# Nanobody edits against a bacterial VWA-like domain

Target, a VWA-like domain-containing protein from a Gammaproteobacteria bacterium: MIVAVDTSGSISETEIEQFISEIDAIKSLLRARITLLACDAGLAPDCPWVFESWDEFRLPGNIIGGGGTRFTPVFDWADMQDSAPDLLVYFTDADGPFPQQMPQYPVLWLVKGKTAVPWGQRVQLN

Starting nanobody: QVQLVETGGGSVQAGDSLTLSCAASERIENIFIVGWYRQVPGKEREPVAALILENGYTNYADSVEGRFTISRDNAKNTMYLRMSSLKPEDTAVYYCAAYVEPSPGRFRTYWGQGTQVTVSS

Computed backbone of the complex, before any changes:
């Protein structure tokens, strides 16, 4: 599965813990290999980070961006892969332009704050 | 409080088929993921099969692929694991689980109590 993190703003330690807890629940059920992407206005140069199904999922210490908010680069990256992901999970405050067209695979938006999402499944963090 | 209950376990011979069922104590709406897991005493619980309901994506353990089928009957609110060509190595306690949205935006994982499957050679 793909896990994407919106790095356009600061992420508190409490928000990280809530995000990790939700990812752990999903990972436990699917026993999935995680491909981690970080995105502000564009994909972070060091992504992807890969966590095997037996690895502990952790956010890299250098994941902070701050250069605006776009979600499309994550979905464009996913479309360039040899196969679609089984699931994409996106951690964000949902404050930015969304792709107009939803992908063929399920998307979970893990939302900090109260902003709605235009499509996909919305999971409220906290 | 929602509880999952597995049924259909038992003792069978190698080569036989068995279907496990998982029902909720209350009707569950907005189920996102369902899965089956098994545990042999002294070992960690391992995934057997998982299903993402939105797109029908299925994932099977390599050891059961082609022999086991996960499914769900929405009308009966029941999850199934159809097991065919059973082997002694399939002997375990089988658990069902579901990742669900019981209230808007709030997700929870529910686990069953387990059912024993024993396969004799």
């Amino acid at each position: 599965m793909i896990v994407a993190v919106d790095t356009s703003g600061s992420i508190s330690e409490t928000e990280i813990e809530q995000f990790i807890s939700e990812i752990d629940a999903i990972k436990s059920l699917l026993r999935a290999r995680i491909t981690l992407l970080a995105c502000d206005a564009g994909l972070a140069p060091d992504c992807p980070w890969v966590f095997e199904s037996w690895d502990e999922f952790r956010l890299p210490g250098n994941i902070i961006g701050g250069g605006g908010t776009r979600f499309t680069p994550v979905f464009d990256w996913a479309d360039m892969q040899d196969s679609a992901p089984d699931l994409l999970v996106y951690f964000t405050d949902a404050d930015g332009p969304f792709p107009q067209q939803m992908p063929q695979y399920p998307v979970l938006w893990l939302v900090k704050g109260k902003t709605a999402v235009p499509w996909g499944q919305r999971v409220q963090l906290n | 409080q929602v509880q999952l209950v597995e049924t259909g376990g038992g003792s069978v011979q190698a080569g036989d088929s068995l279907t496990l069922s998982c029902a909720a104590s209350e009707r569950i709406e907005n189920i996102f993921i369902v899965g089956w897991y098994r545990q042999v005493p002294g070992k960690e619980r391992e995934p057997v099969a998982a299903l993402i309901l939105e797109n029908g994506y299925t994932n099977y353990a390599d050891s059961v692929e082609g022999r086991f089928t996960i499914s769900r009957d929405n009308a009966k609110n029941t999850m199934y694991l159809r097991m065919s060509s059973l082997k002694p190595e399939d002997t375990a306690v089988y658990y069902c689980a579901a990742y669900v949205e019981p209230s808007p935006g709030r997700f929870r994982t529910y686990w069953g109590q387990g059912t024993q499957v024993t396969v004799s050679s």

Numbering is sequential along each chain, not by an antibody scheme. All structures and outcomes here are model predictions, untested by experiment.

The starting site spans a target helix bearing E22, I26, L29 and L30, and neighbouring strands bearing L87, L108 and Q121 to Q124. The binder's I33, A50 and I52 surround target L30, while its Y37, Y99 and T109 meet L29. Binder F32 lies against target L87, P106 and L108. Hydrogen bonds link binder Y57 to target D86, Y99 to E22, and CDR3 to Q121 and Q124.

## Round 1: V34M and P102V

This pair is predicted to be helpful. Neither binder position, 34 in CDR1 or 102 in CDR3, touches the target steadily before or after, so contacts do not explain the gain. Both edits enter the running best.

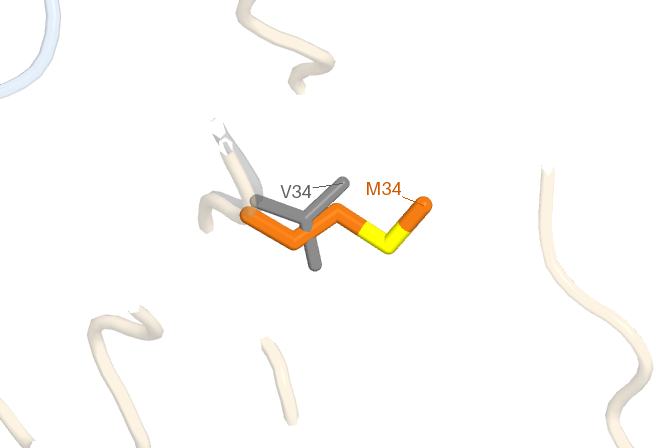
V34M, with no target residue near enough to draw; close-ups show old side chains in gray, new ones in orange and target residues in blue. Throughout, dashed lines are the polar contacts of just the one model drawn; some don't hold up in repeat predictions, and the text doesn't count them.

## Round 2: I33L, N59A and F107R

Together these are predicted to be very damaging. In CDR3, arginine 107 forms a salt bridge with target E22 and a hydrogen bond to the Q124 backbone, but gives up phenylalanine's contact with Q121. Leucine 33 adds target L29, while alanine 59 loses a faint contact with L30. The pose shifts and binder I52 leaves target L30. The new polar bonds apparently cannot offset the rearrangement, and the running best stands.

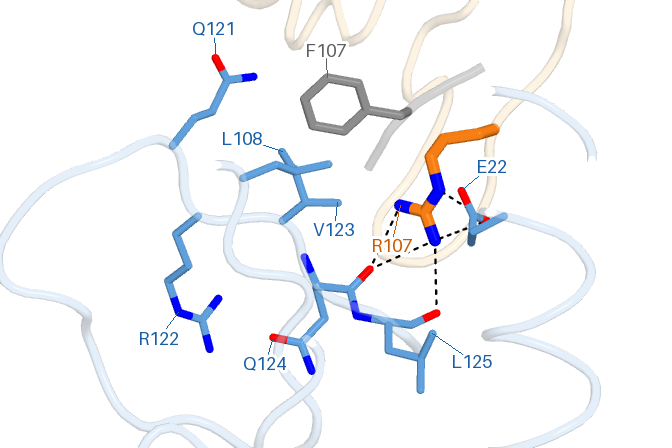
F107R near target E22, V123 and Q124.

## Round 3: F32M, Y57W and Y99S

The trio is predicted to be severely harmful, leaving no reliable pose. In the running best, binder F32 covers target L87 and L108, Y57 rests against D86, and Y99 bonds to E22 while touching I26 and L29. Serine is probably too short to do both jobs at 99, but with an aromatic replaced in every CDR, blame cannot be assigned.

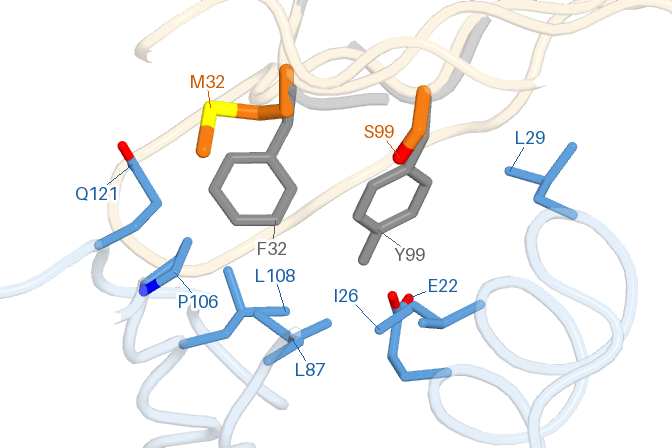
Y99S and F32M, laid onto the earlier pose, near target E22, L29, L87 and L108.

## Round 4: I52R and G105H

Again the edits are predicted to be very harmful, and the binder cannot be placed confidently. Arginine puts a charge where I52, in CDR2, meets the nonpolar target L30. Histidine replaces a CDR3 glycine whose backbone bonds to that of target Q124, possibly restricting the loop. Either could be responsible.

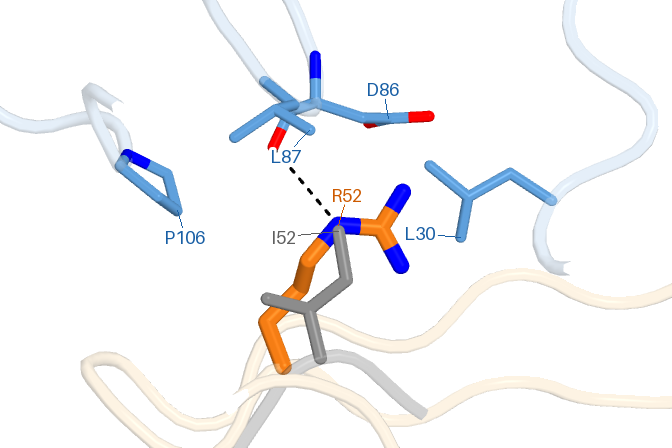
I52R near target L30, D86 and L87.

## Round 5: E54L, N55A and G56D

These CDR2 edits are predicted to be advantageous, and all are carried forward. Binder E54 and N55 both lay against target P106. In a shifted pose, leucine 54 reaches target L108 and Q121, and alanine 55 meets L87; position 56 still has no steady partner.

Binder F32 trades target L87 for I26 and L110, and I33 also gains I26, although Y99 leaves I26 and E101 loses its bond to Q121. Better nonpolar burial between helix and strands plausibly outweighs those losses, but no single edit can be credited.

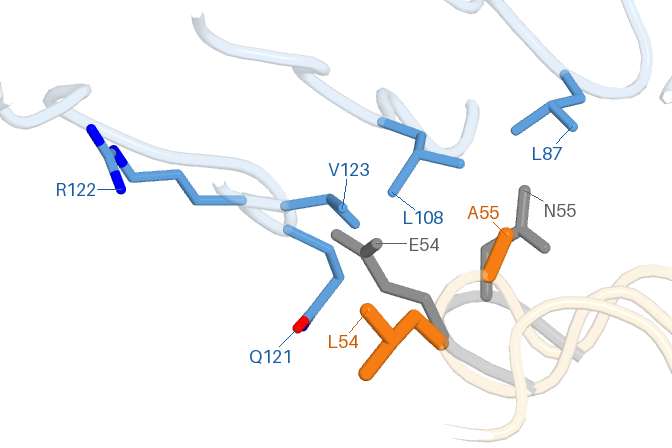
E54L and N55A, with the old binder laid onto the new pose, near target L87, L108 and Q121.

## Round 6: Y57R and G105L

The combination is predicted to be strongly damaging. Binder Y57 now spans target M1, L30, D86 and L87, whereas arginine keeps only D86, with a salt bridge. Leucine 105 touches target Q18 and L125 but lacks glycine's backbone bond to L125. Binder A50 and N59 also let go of target L30. Charge pairing seems a poor substitute for a broad ring here, though the glycine edit may share the cost.

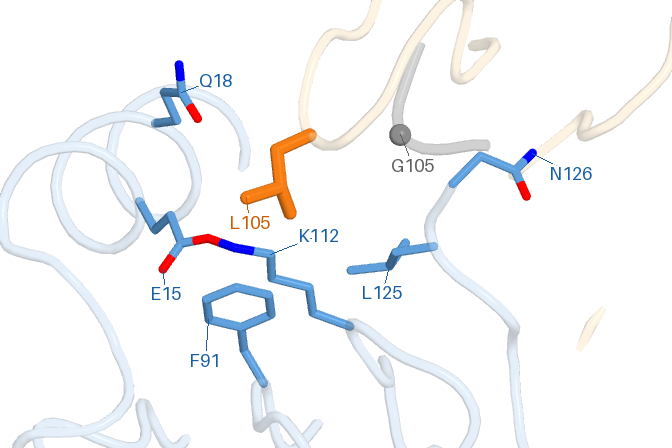
G105L near target Q18, K112 and L125.

## Round 7: Y57Q and Y99P

No dependable pose emerges from this pair, which is predicted to be highly harmful. Glutamine removes the ring covering target M1, L30 and L87. Proline lacks the hydroxyl that binder Y99 offers to target E22, and may also distort the base of CDR3.

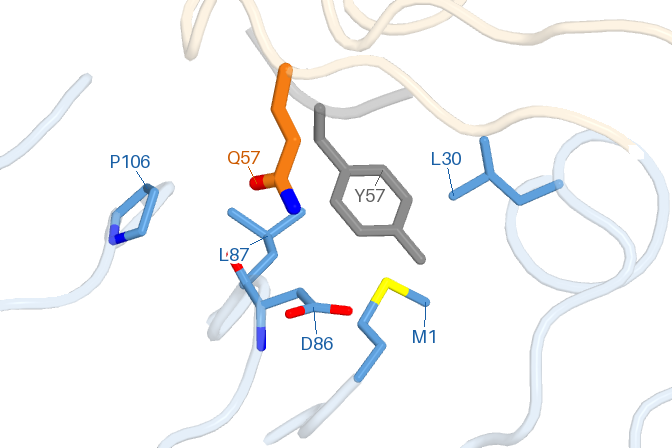
Y57Q near target M1, L30, D86 and L87.

## Round 8: L54I and Y99S

These edits are predicted to be very damaging. Isoleucine 54 meets target V123 in place of L108 and Q121. Serine 99 only grazes target L29, losing tyrosine's contact with A25 and its bond to E22. Binder A55 and G105 lose their partners too. The shortened side chain at 99 is a likely contributor, though its effect is not isolated.

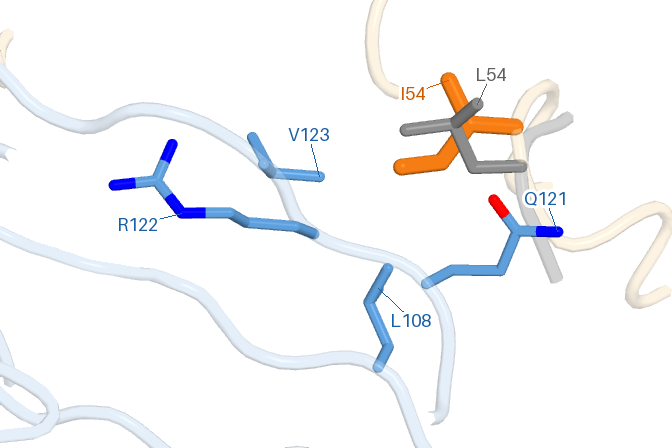
L54I near target L108, Q121 and V123.

## Round 9: Y57F and E101L

The pair is predicted to be harmful, though less so than the preceding edits. Phenylalanine 57 keeps all of tyrosine's neighbours, and leucine 101, like the glutamate, only brushes target Q124 and L125. The contacts do not explain the decline. The missing hydroxyl or the missing charge could matter, and neither edit is kept.

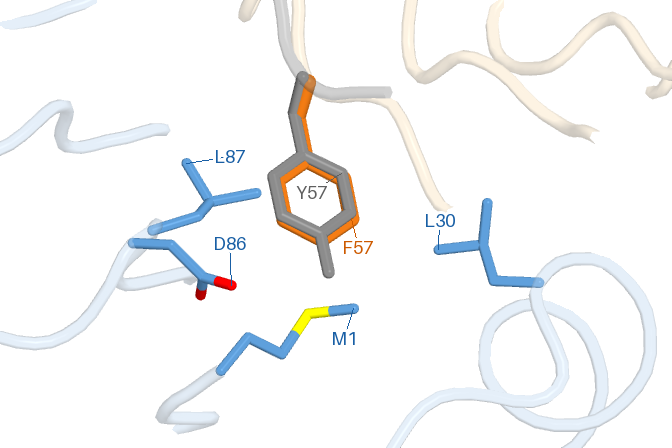
Y57F near target M1, L30, D86 and L87.

## Round 10: F32N, Y57H and Y99V

This set is predicted to be severely damaging, with no trustworthy placement of the binder. Asparagine is small and polar for the patch of target I26, L108, L110 and V123 that binder F32 covers. Histidine offers a smaller, more polar ring at 57, and valine 99 cannot hydrogen-bond through its side chain to target E22.

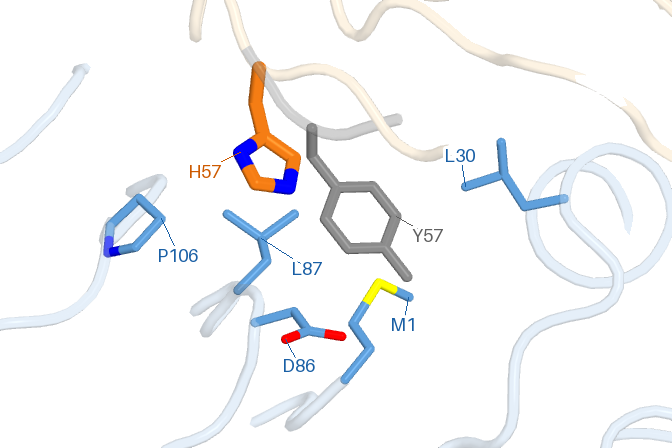
Y57H near target M1, L30, D86 and L87.

## Round 11: F32N, I33N and G105F

The trio is predicted to be very harmful, and the pose is again unresolved. The asparagines replace CDR1 side chains that shield target I26, L29, L30 and the adjacent strands. Burying amides there would probably cost hydration with little return. Phenylalanine also adds bulk where binder G105 bonds to the target L125 backbone.

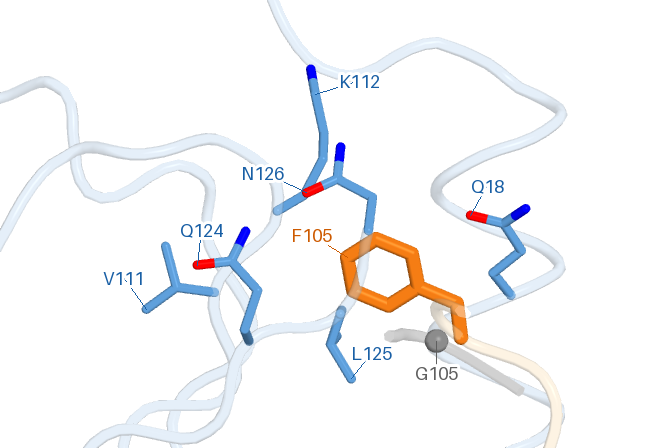
G105F, laid onto the earlier pose, near target Q18, K112 and L125.

## Round 12: F32Y and G105F

A pose survives, yet these edits are predicted to be strongly harmful. Tyrosine 32 retains only target V123, leaving I26, L108 and L110, and binder L54 loses L108 and Q121. Phenylalanine 105 spreads across target Q18, F19, K112, L125 and N126 without glycine's backbone bond. Its new contacts at the edge apparently do not repay the losses at the centre, whichever edit causes them.

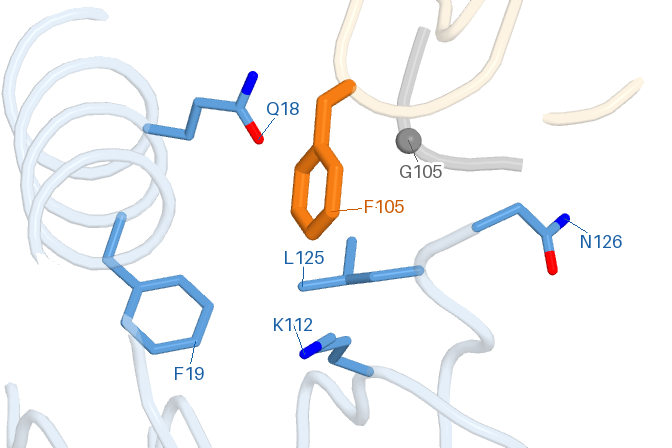
G105F near target Q18, F19, K112, L125 and N126.

## Round 13: L51S and R106P

Predicted to be helpful, this pair joins the running best. In CDR2, serine 51 brushes target L30, where leucine had no steady contact. Binder position 106 has no steady partner as arginine or proline.

The main changes lie elsewhere in CDR3. Binder E101 gains a hydrogen bond to target N126 and F107 gains V123, while P104 leaves N126 and G105 loses its backbone bond. In CDR2, L54 also leaves target L108. Proline may favor a different loop shape, but the two edits are not separated.

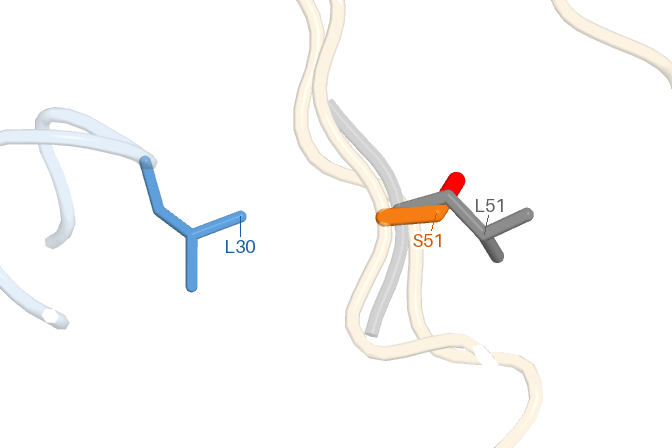
L51S near target L30.

## Round 14: A55S and Y57R

These CDR2 edits are predicted to be highly damaging. Arginine 57 again forms a salt bridge with target D86, abandoning M1 and L87, and serine 55 meets target P106 instead of L87. The pose shifts, taking binder F32 off target I26 and L110 and back to L87. Making this loop more polar appears to undo the arrangement reached in round 5.

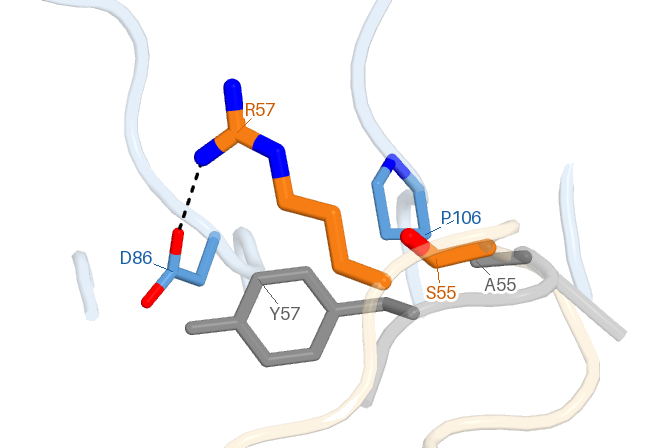
Y57R and A55S, with the old binder laid onto the new pose, near target D86 and P106.

## Round 15: S51K and Y99L

The edits are predicted to be harmful and are not retained. Lysine 51 grazes target L30 much as serine does. Leucine 99 keeps target L29 but loses A25 and the bond to E22. New backbone bonds from binder V102 to target N126 and from F107 to E22 do not compensate. The result fits a preference for tyrosine's combined ring and hydroxyl at 99.

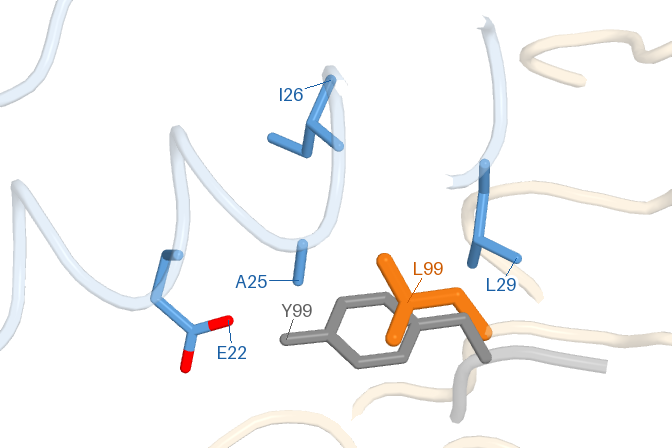
Y99L near target E22, A25, I26 and L29.

## Round 16: I33D and E101Y

This pair is predicted to be very damaging, yielding no credible pose. Aspartate brings a charge to the position where binder I33 meets target I26 and L29, which is probably costly. Tyrosine also replaces the CDR3 glutamate that bonds to target N126.

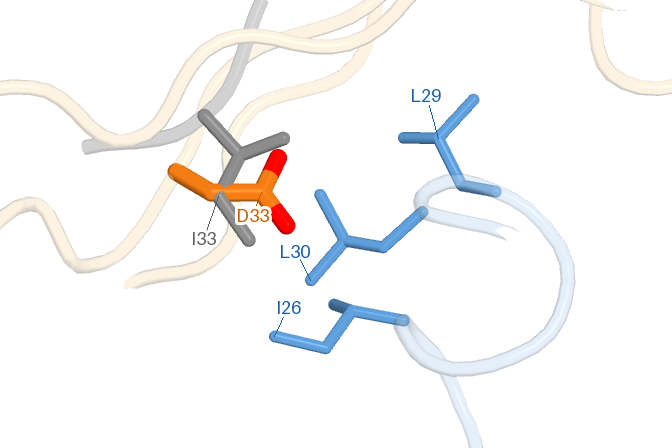
I33D near target I26, L29 and L30.

## Round 17: I52H, A55G and F107G

Together these are predicted to be severely harmful. Histidine 52 meets target L87 instead of L30, and both glycine 55 and binder Y57 lose L87. Glycine 107 gives up target V123 and L125 for a backbone bond to E22. Binder E101 leaves target N126 and approaches E22, a like charge. Lost nonpolar cover and repulsion may both contribute.

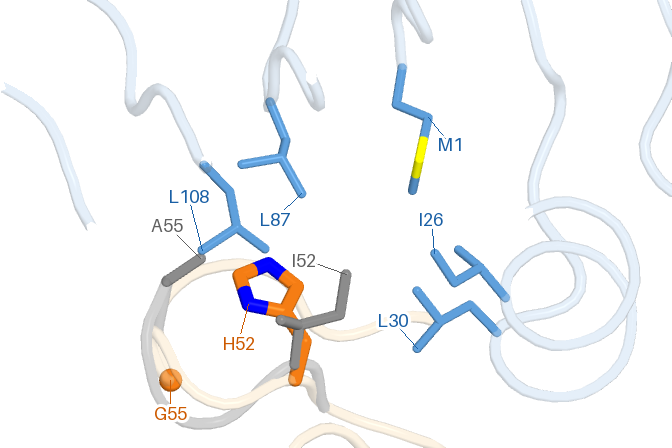
I52H and A55G near target I26, L30 and L87.

## What this target wants

The overall best design comes from round 13 and is predicted to be far better than the start, with a confidently modelled interface. It carries V34M, L51S, E54L, N55A, G56D, P102V and R106P.

Final nanobody: QVQLVETGGGSVQAGDSLTLSCAASERIENIFIMGWYRQVPGKEREPVAASILLADYTNYADSVEGRFTISRDNAKNTMYLRMSSLKPEDTAVYYCAAYVEVSPGPFRTYWGQGTQVTVSS

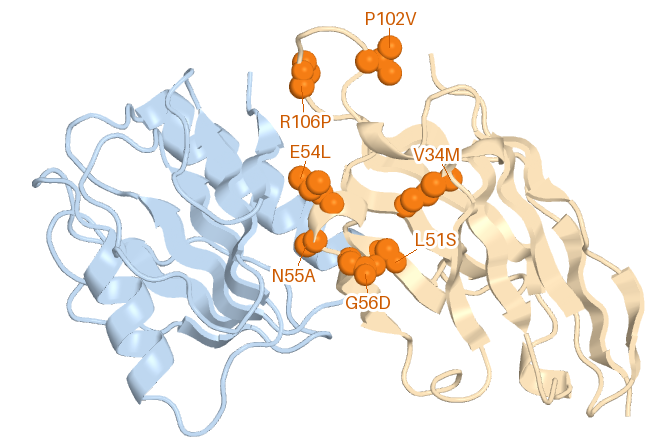
The final complex, with the target pale blue, the binder pale orange and side chains that differ from the start as orange spheres.

The predictions favor nonpolar cover across the target's helix and strands. Binder F32 covers target I26, L108 and L110; I33 meets I26 and L29; A50 and I52 meet L30; A55 meets L87; and F107 meets V123 and L125. Tyrosine is favored at 57, against target M1, D86 and L87, and at 99, where it touches A25 and L29 and bonds to E22. Further hydrogen bonds run from binder Y37 and N59 to the target backbone at L29 to R31, and from E101 to N126.

The predictions disfavor polar or charged replacements at binder 32, 33 and 52, smaller side chains at 99, bulk in place of G105, and trading the rings at 57 or 107 for salt bridges. Every round edits several positions, so these preferences remain inferences. Predicted gains come from leaving the main contact residues in place and varying the loop positions around them.